# Designing a helical minibinder against a Motilimonas TIGR03899 family protein

The chosen site on this TIGR03899 family protein from Motilimonas posed a problem of mixed chemistry. A helical patch of tyrosine, leucine and methionine lay among charges of both signs, with a lysine on one strand and glutamates on a nearby loop. A binder had to cover the hydrophobic surface while accommodating the polar groups around it.

Target sequence: MAPTTRIAPLNNDSGPASTQSKTVELANAYGVGARLTKEQPFNIAQRAKKRIAMEAIKKQENLEQIMLLAYQECNSDDAAGEVDPDWMTAYLRLAEEICGNNMKALWAKILAQEITSPGSFSVKSLETLKKMTQREAGVFQRCCNLSCMFSGDSGHKVITGYVRPPSSMQLFSRPDVAKLSLGKFRFPYSNILMLADLGLIYPSELESGEMQPGQELKLNCNDHMISLAANGKKLKLYYYKFTPVGNELASLIPAEMEAAYIKALTELLERNFQVASGIETSS

Starting binder, 68 residues: DDDDDDDEEFLRFFRRMSRRRLLRLIRIVYRHMIRVWRRFGGGNEEGREEFRSMWPIFRALVREFLRQ

In silico complex, binder last:
Amino acid sequence: MAPTTRIAPLNNDSGPASTQSKTVELANAYGVGARLTKEQPFNIAQRAKKRIAMEAIKKQENLEQIMLLAYQECNSDDAAGEVDPDWMTAYLRLAEEICGNNMKALWAKILAQEITSPGSFSVKSLETLKKMTQREAGVFQRCCNLSCMFSGDSGHKVITGYVRPPSSMQLFSRPDVAKLSLGKFRFPYSNILMLADLGLIYPSELESGEMQPGQELKLNCNDHMISLAANGKKLKLYYYKFTPVGNELASLIPAEMEAAYIKALTELLERNFQVASGIETSS
Amino acid sequence: DDDDDDDEEFLRFFRRMSRRRLLRLIRIVYRHMIRVWRRFGGGNEEGREEFRSMWPIFRALVREFLRQ
């Protein structure tokens, strides 16, 4: 299809990049610069109508670019599912405002995945993604790098430690609780609060159910498999859990296992669990 | 480790919030601080370090809530 119509910047070289010069440039680019330059002949109502019409053109261009990218994503052999019209309407309304090329590609991937597997993304997930800054997305990616999935349970979790129940004999001054500081892996508590406010993780640290001695739990930590078997009674894991929105958006993130975290977690857990790594060299 | 990302986003994060959302986060942090204190008491260095790391966050939230 023909390339997007792009209005060349007006030759408005007012000198070096002053903040006032930038203000004029931005105001003109968004159709609100009439009072910052020479007097305009049209009244404010006419200027508003023109701005709204130009916005509609930009939104149409954004959507058409996204649809081309989504079409390109869909050249697999996967059969198409039926996309809910209410979902599609919400998707279009959000996507039409997406101007950045990387974000357009991501939104195209979302549509392609929804066509292949309807129900992959809730509207709430789309709304959350739209409001995330690049910095917040980076924080979320670091969270995904620390996450794992428990066998028999869906959803990402970030393990922070375990509780070892008090023995009937307390021979040492060591605590009954063992915890990792996620801040050591560039994920401080402020990042947890940020993601919780975005609705990507639950804000409260949770406890697993009690694990019976010898009970096995398998962890899939971004394709690194760990098997845990409890050595003692009433052991529980501590973790943060992703929300449904968080799990859906995690599928878009190219997350990679954080080796330093896995090493530290393994060393911590070995005190009260038998720990076996699924990725071992047999040589 | 430059904390610039976390510090600036952390400050902007709170300034963009309504009083209601700030109050919700204050309650969340407060409950977490109490849970950490109960789990560890005062006798565990990991618990004291976790508690100390939360205190500046709690103060910042309360300060912003009161500013609004």

All structures and binding effects described here were predicted by computation, and none was measured. Each variant was made from the best design so far, the incumbent, and compared with it.

The starting binder had three helices. Helix 1 lay against target R135, S190 and M194. Helix 2 ran from target D197 across L193 and Y189 to E205 and Y238, and helix 3 met target Y189, S190 and K179.

## The charged rim and the binder's tail

The first variant combined F10Y and E50Q and was predicted to bind more weakly. Binder F10 had rested on target S190, and E50 had formed a salt bridge with target K179. The variant could not be placed reliably. Glutamine lacks the charge for that bridge, a plausible cost, but the hydroxyl added at position 10 may also have mattered. The starting design remained the incumbent.

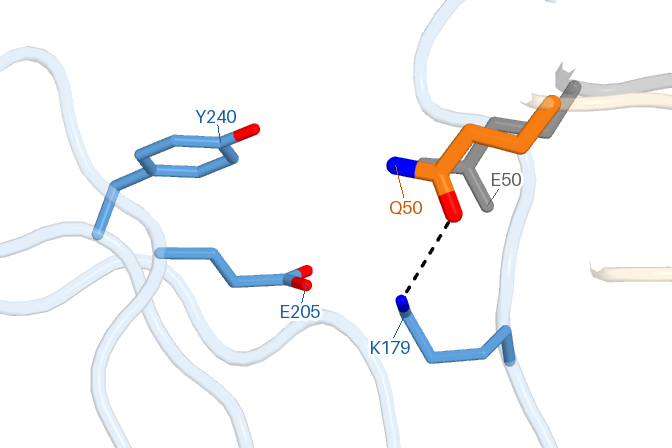
E50Q is shown near target K179, E205 and Y240, with the old side chain gray, the new one orange and target residues blue. Throughout, dashed lines are the polar contacts of just the one model drawn; only those that persist from model to model count as bonds in the text.

D5Q left predicted binding essentially unchanged. Neither side chain made a lasting contact from this position in the binder's acidic tail, so its charge appeared to matter little. The mutation was not kept.

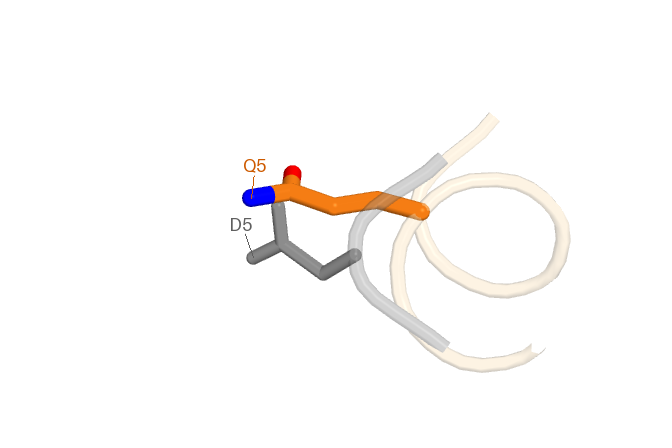
D5Q is shown with the old binder laid onto the new pose and no target residue near enough to draw.

With D5Q, E9M and R21I together, the binder was less likely to bind, by the model. Binder E9 had paired with target R135, and R21 with target D197. Hydrophobic replacements could form neither salt bridge, and no dependable pose emerged. Since D5Q alone had been neutral, suspicion fell on the other two mutations, and the incumbent stood.

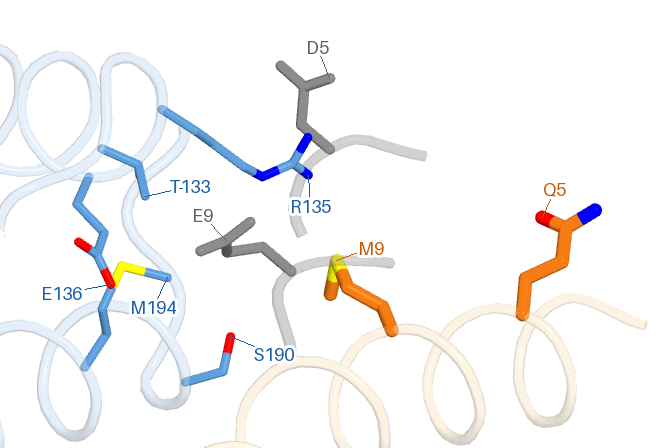
E9M and D5Q are shown on the earlier design's pose, with target T133, R135, E136, S190 and M194.

## Helix 2 and the target's acidic loop

The next variant carried R35Q and N44T, and the modelled interface improved. Binder R35 had only grazed target S204 and E205, whereas Q35 hydrogen-bonded to the E205 backbone. The shorter amide may have fitted the loop better, although position 44, which stayed off the target, could have contributed indirectly. Binder H32 also gained a hydrogen bond to target Y189 and I28 reached L193, while F13 left M194. This became the incumbent.

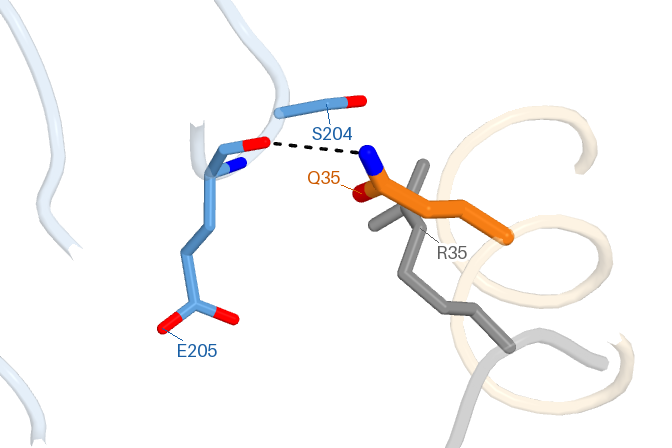
R35Q is shown beside target S204 and E205.

After I28M, R39Y and F40L, predicted binding was far weaker, and the variant was dropped. In the incumbent, binder I28 lay on target L193 and P203, R39 paired with E207 and leaned on Y238, and F40 covered V177 and Y238. The model found no convincing placement for the variant. Losing a charge while reshaping two hydrophobic side chains offered several possible causes.

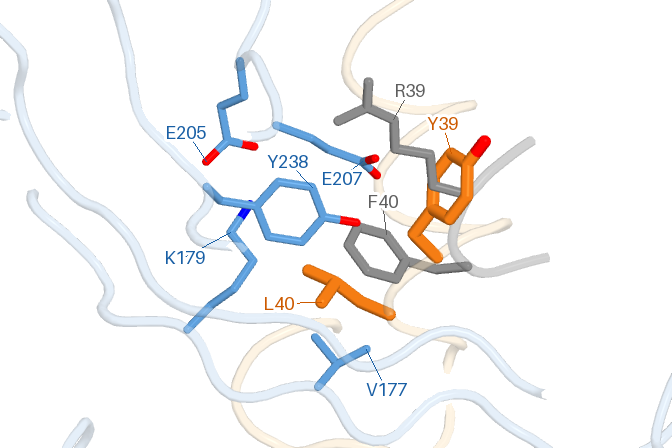
R39Y and F40L are shown with target V177, K179, E205, E207 and Y238.

R39M with L61A made the binder much less likely to bind, by the model. Methionine kept a long side chain but could not replace the salt bridge from binder R39 to target E207, and the pose again became uncertain. Binder L61 had merely brushed target L193, so the arginine looked the likelier loss, though shrinking L61 might have loosened the binder's fold. Neither mutation was retained.

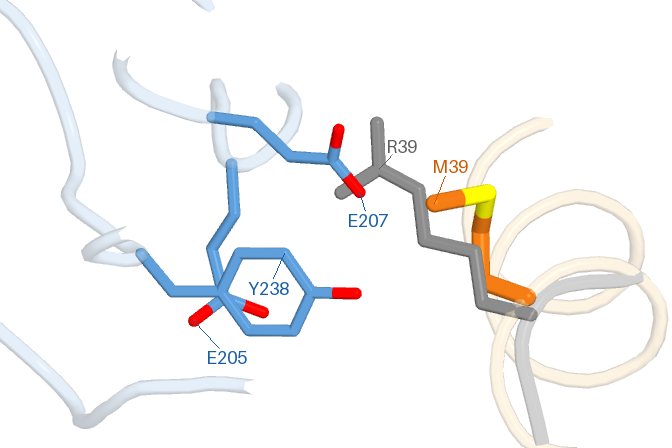
R39M is shown on the earlier design's pose, with target E205, E207 and Y238.

## Helix 3, from target Y189 to K179

A variant with D7R, I57F and L61M was predicted to bind about as tightly as the incumbent. Binder F57 kept the isoleucine's contacts with target Y189 and S190 and extended to L193, but binder L25 and I28 lost that same leucine. R7 gave up the aspartate's contact with target P188 and its hydrogen bond to S190, while M61 remained marginal. Gains and losses may have cancelled, and the incumbent stayed.

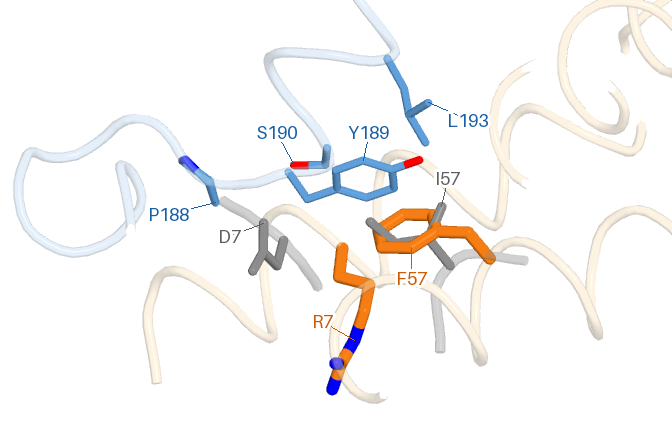
I57F and D7R are shown with target P188, Y189, S190 and L193.

The modelled interface neither improved nor deteriorated appreciably with I57P and L61I. Binder P57 held target Y189 but lost S190, and I61 scarcely reached L193. Around target D197, binder F13 and M17 moved in as the R24 salt bridge and the L25 contact disappeared. Position 57 seemed tolerant even of a residue that usually disturbs helices, but the variant was not adopted.

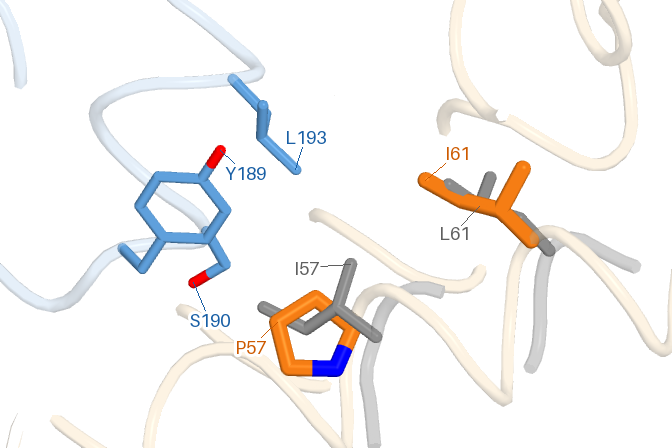
I57P and L61I are shown with target Y189, S190 and L193.

E49R, made alone, was predicted to bind more tightly. Binder E49 had made no persistent contact, whereas the arginine hydrogen-bonded to the backbone of target K179. Its length and ability to donate hydrogen bonds probably let it reach a strand carbonyl, which glutamate could not satisfy. Although binder H32 lost contact with target Y240 and E46 with K179, this variant became the incumbent.

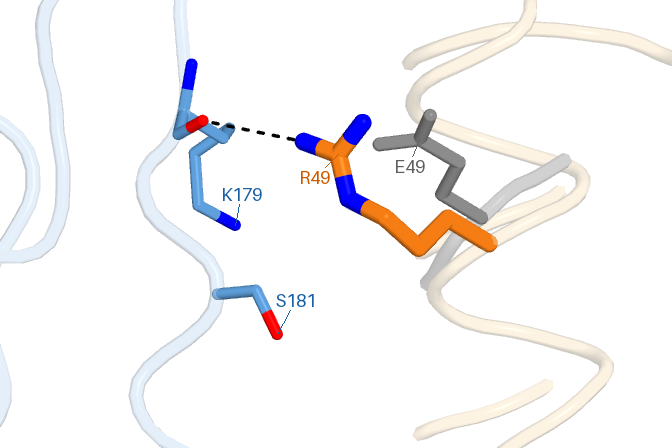
E49R is shown near target K179 and S181.

## Around the hydrophobic patch

F13Y, H32N and I57V together made binding more likely, by the model. Binder F13 had been disengaged, but Y13 lay against target M194 and E136 and hydrogen-bonded to the glutamate, a good use of a ring with a polar tip. N32 gave up the histidine's packing, kept its hydrogen bonds to target Y189 and the P203 backbone, and added one to S204. V57 preserved the contacts with Y189 and S190. The new hydrogen bonds offered a plausible explanation, though no mutation was isolated, and all three were carried forward.

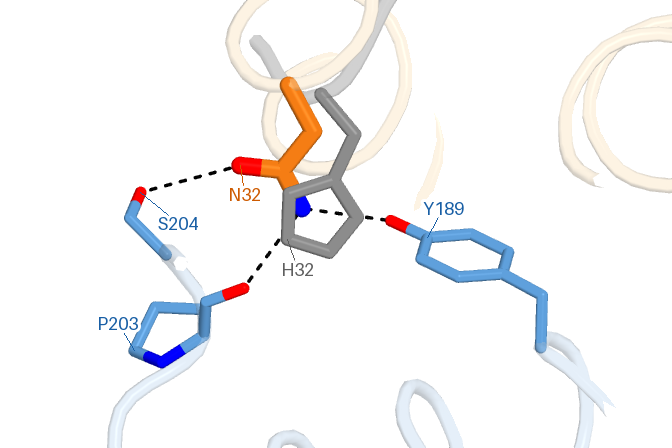
H32N is shown with target Y189, P203 and S204.

The variant bearing Y13L, R39P and G43P was predicted to bind far more weakly, and the incumbent was kept. Leucine removed the hydroxyl that had met target E136. Proline at binder position 39 removed salt bridges to target E205 and E207 and probably strained helix 2. Binder G43, whose backbone had hydrogen-bonded to target R174, also became a rigid proline. With no trustworthy pose, these costs could not be separated.

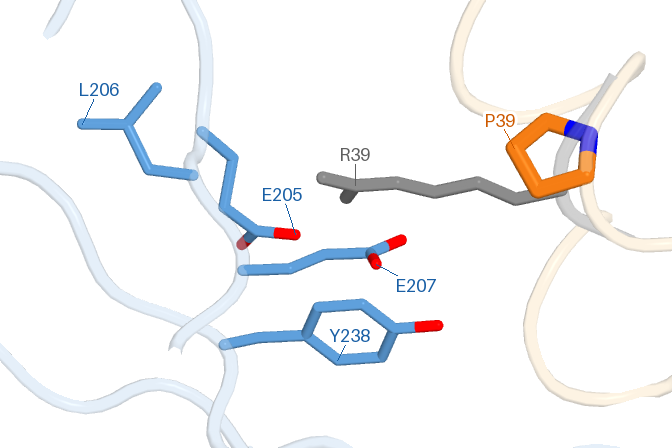
R39P is shown on the earlier design's pose, with target E205, L206, E207 and Y238.

## The K179 strand and the R135 flank

The modelled interface improved with R12D and E46I, and both entered the incumbent. Binder R12 had sat near target R135, a like charge, and D12 removed that apparent repulsion without making a steady contact. Binder E46 had lain across target V177, A178 and K179. Isoleucine kept V177 and K179, arguably suiting the valine and the lysine's hydrocarbon stem better, while binder E50 settled against K179. Either mutation could have supplied the gain.

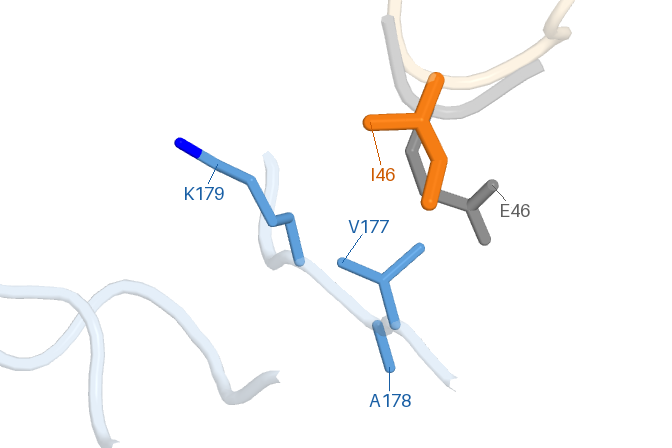
E46I is shown against target V177, A178 and K179.

W55S and V62A made the binder neither more nor less likely to bind, by the model. Neither helix 3 position engaged the target before or after, which probably explained the indifference. Binder D6 picked up a contact with target P188, but the variant was set aside.

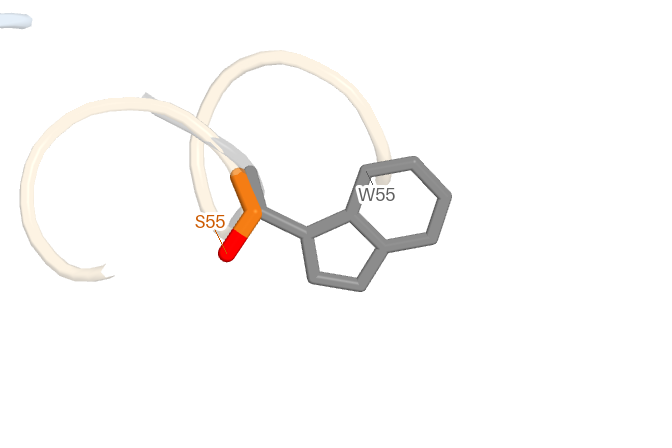
W55S is shown with no target residue close enough to draw.

With E50D alone, the modelled interface deteriorated. Binder D50 still formed the salt bridge to target K179 and no longer sat near the like-charged E205, but it lost the glutamate's packing against the lysine. Binder E9 also regained its bridge to target R135. Charge alone thus seemed insufficient: glutamate's extra methylene, or its greater preference for helices, probably mattered. E50 was retained.

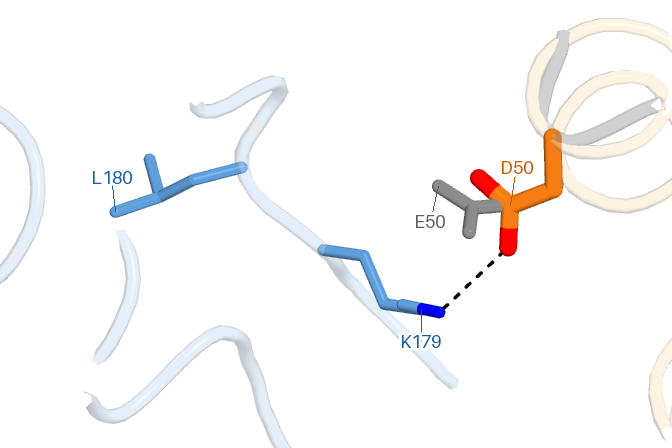
E50D is shown near target K179 and L180.

A variant with D2L and F10H was predicted to bind more tightly and replaced the incumbent. Binder position 2 stayed clear of the target. F10 had rested on target S190 and M194, whereas H10 hydrogen-bonded to target R135 through its own backbone. Binder D6 meanwhile lay on P188 and hydrogen-bonded to the S190 side chain and backbone. The gain may have reflected a reseating of the tail and helix 1, which either mutation could have prompted.

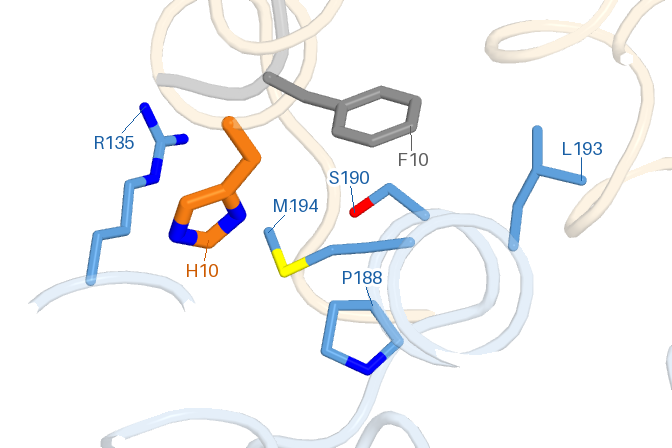
F10H is shown with target R135, P188, S190, L193 and M194.

## The assembled interface

That last variant was the best overall. It was predicted to bind far more tightly than the start, with a confidently modelled interface, and carried D2L, F10H, R12D, F13Y, H32N, R35Q, N44T, E46I, E49R and I57V.

Final binder: DLDDDDDEEHLDYFRRMSRRRLLRLIRIVYRNMIQVWRRFGGGTEIGRREFRSMWPVFRALVREFLRQ

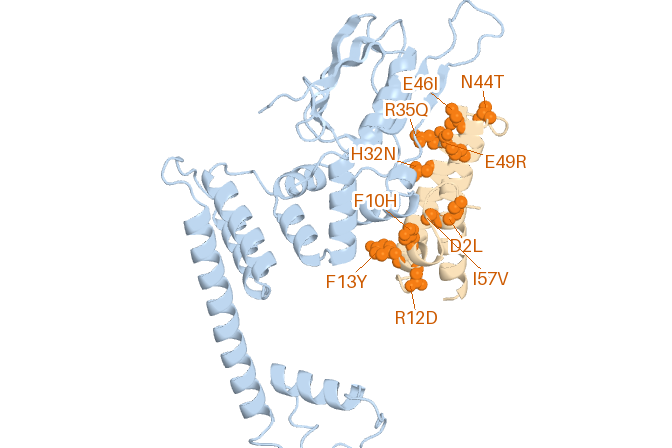
The final complex is shown with the target pale blue, the binder pale orange and side chains that differ from the start as orange spheres.

The predictions favored a hydrophobic centre bordered by well-matched polar groups. Binder F14, L25, I28, V29, M54 and V57 covered the target's Y189, S190 and L193 patch, with position 57 tolerating several nonpolar shapes. F40 and I46 supplied hydrophobic cover for target V177.

At the border, the favored binder had arginine at 39 for target E205 and E207, and arginines at 21 and 24 for D197. Target K179 was best served by glutamate at 50 and arginine at 49, the only choices supported by single mutations. Amides at 32 and 35 met the loop from target P203 to E205, tyrosine at 13 met E136, and aspartate at 6 and the backbone of H10 met S190 and R135, respectively.

The predictions argued against shortening or neutralizing E50, stripping the charged pairs at the rim, or putting a positive charge at binder position 12 beside target R135. Above all they disfavored replacing R39: every variant that did so was predicted to bind far more weakly, although each also carried other mutations.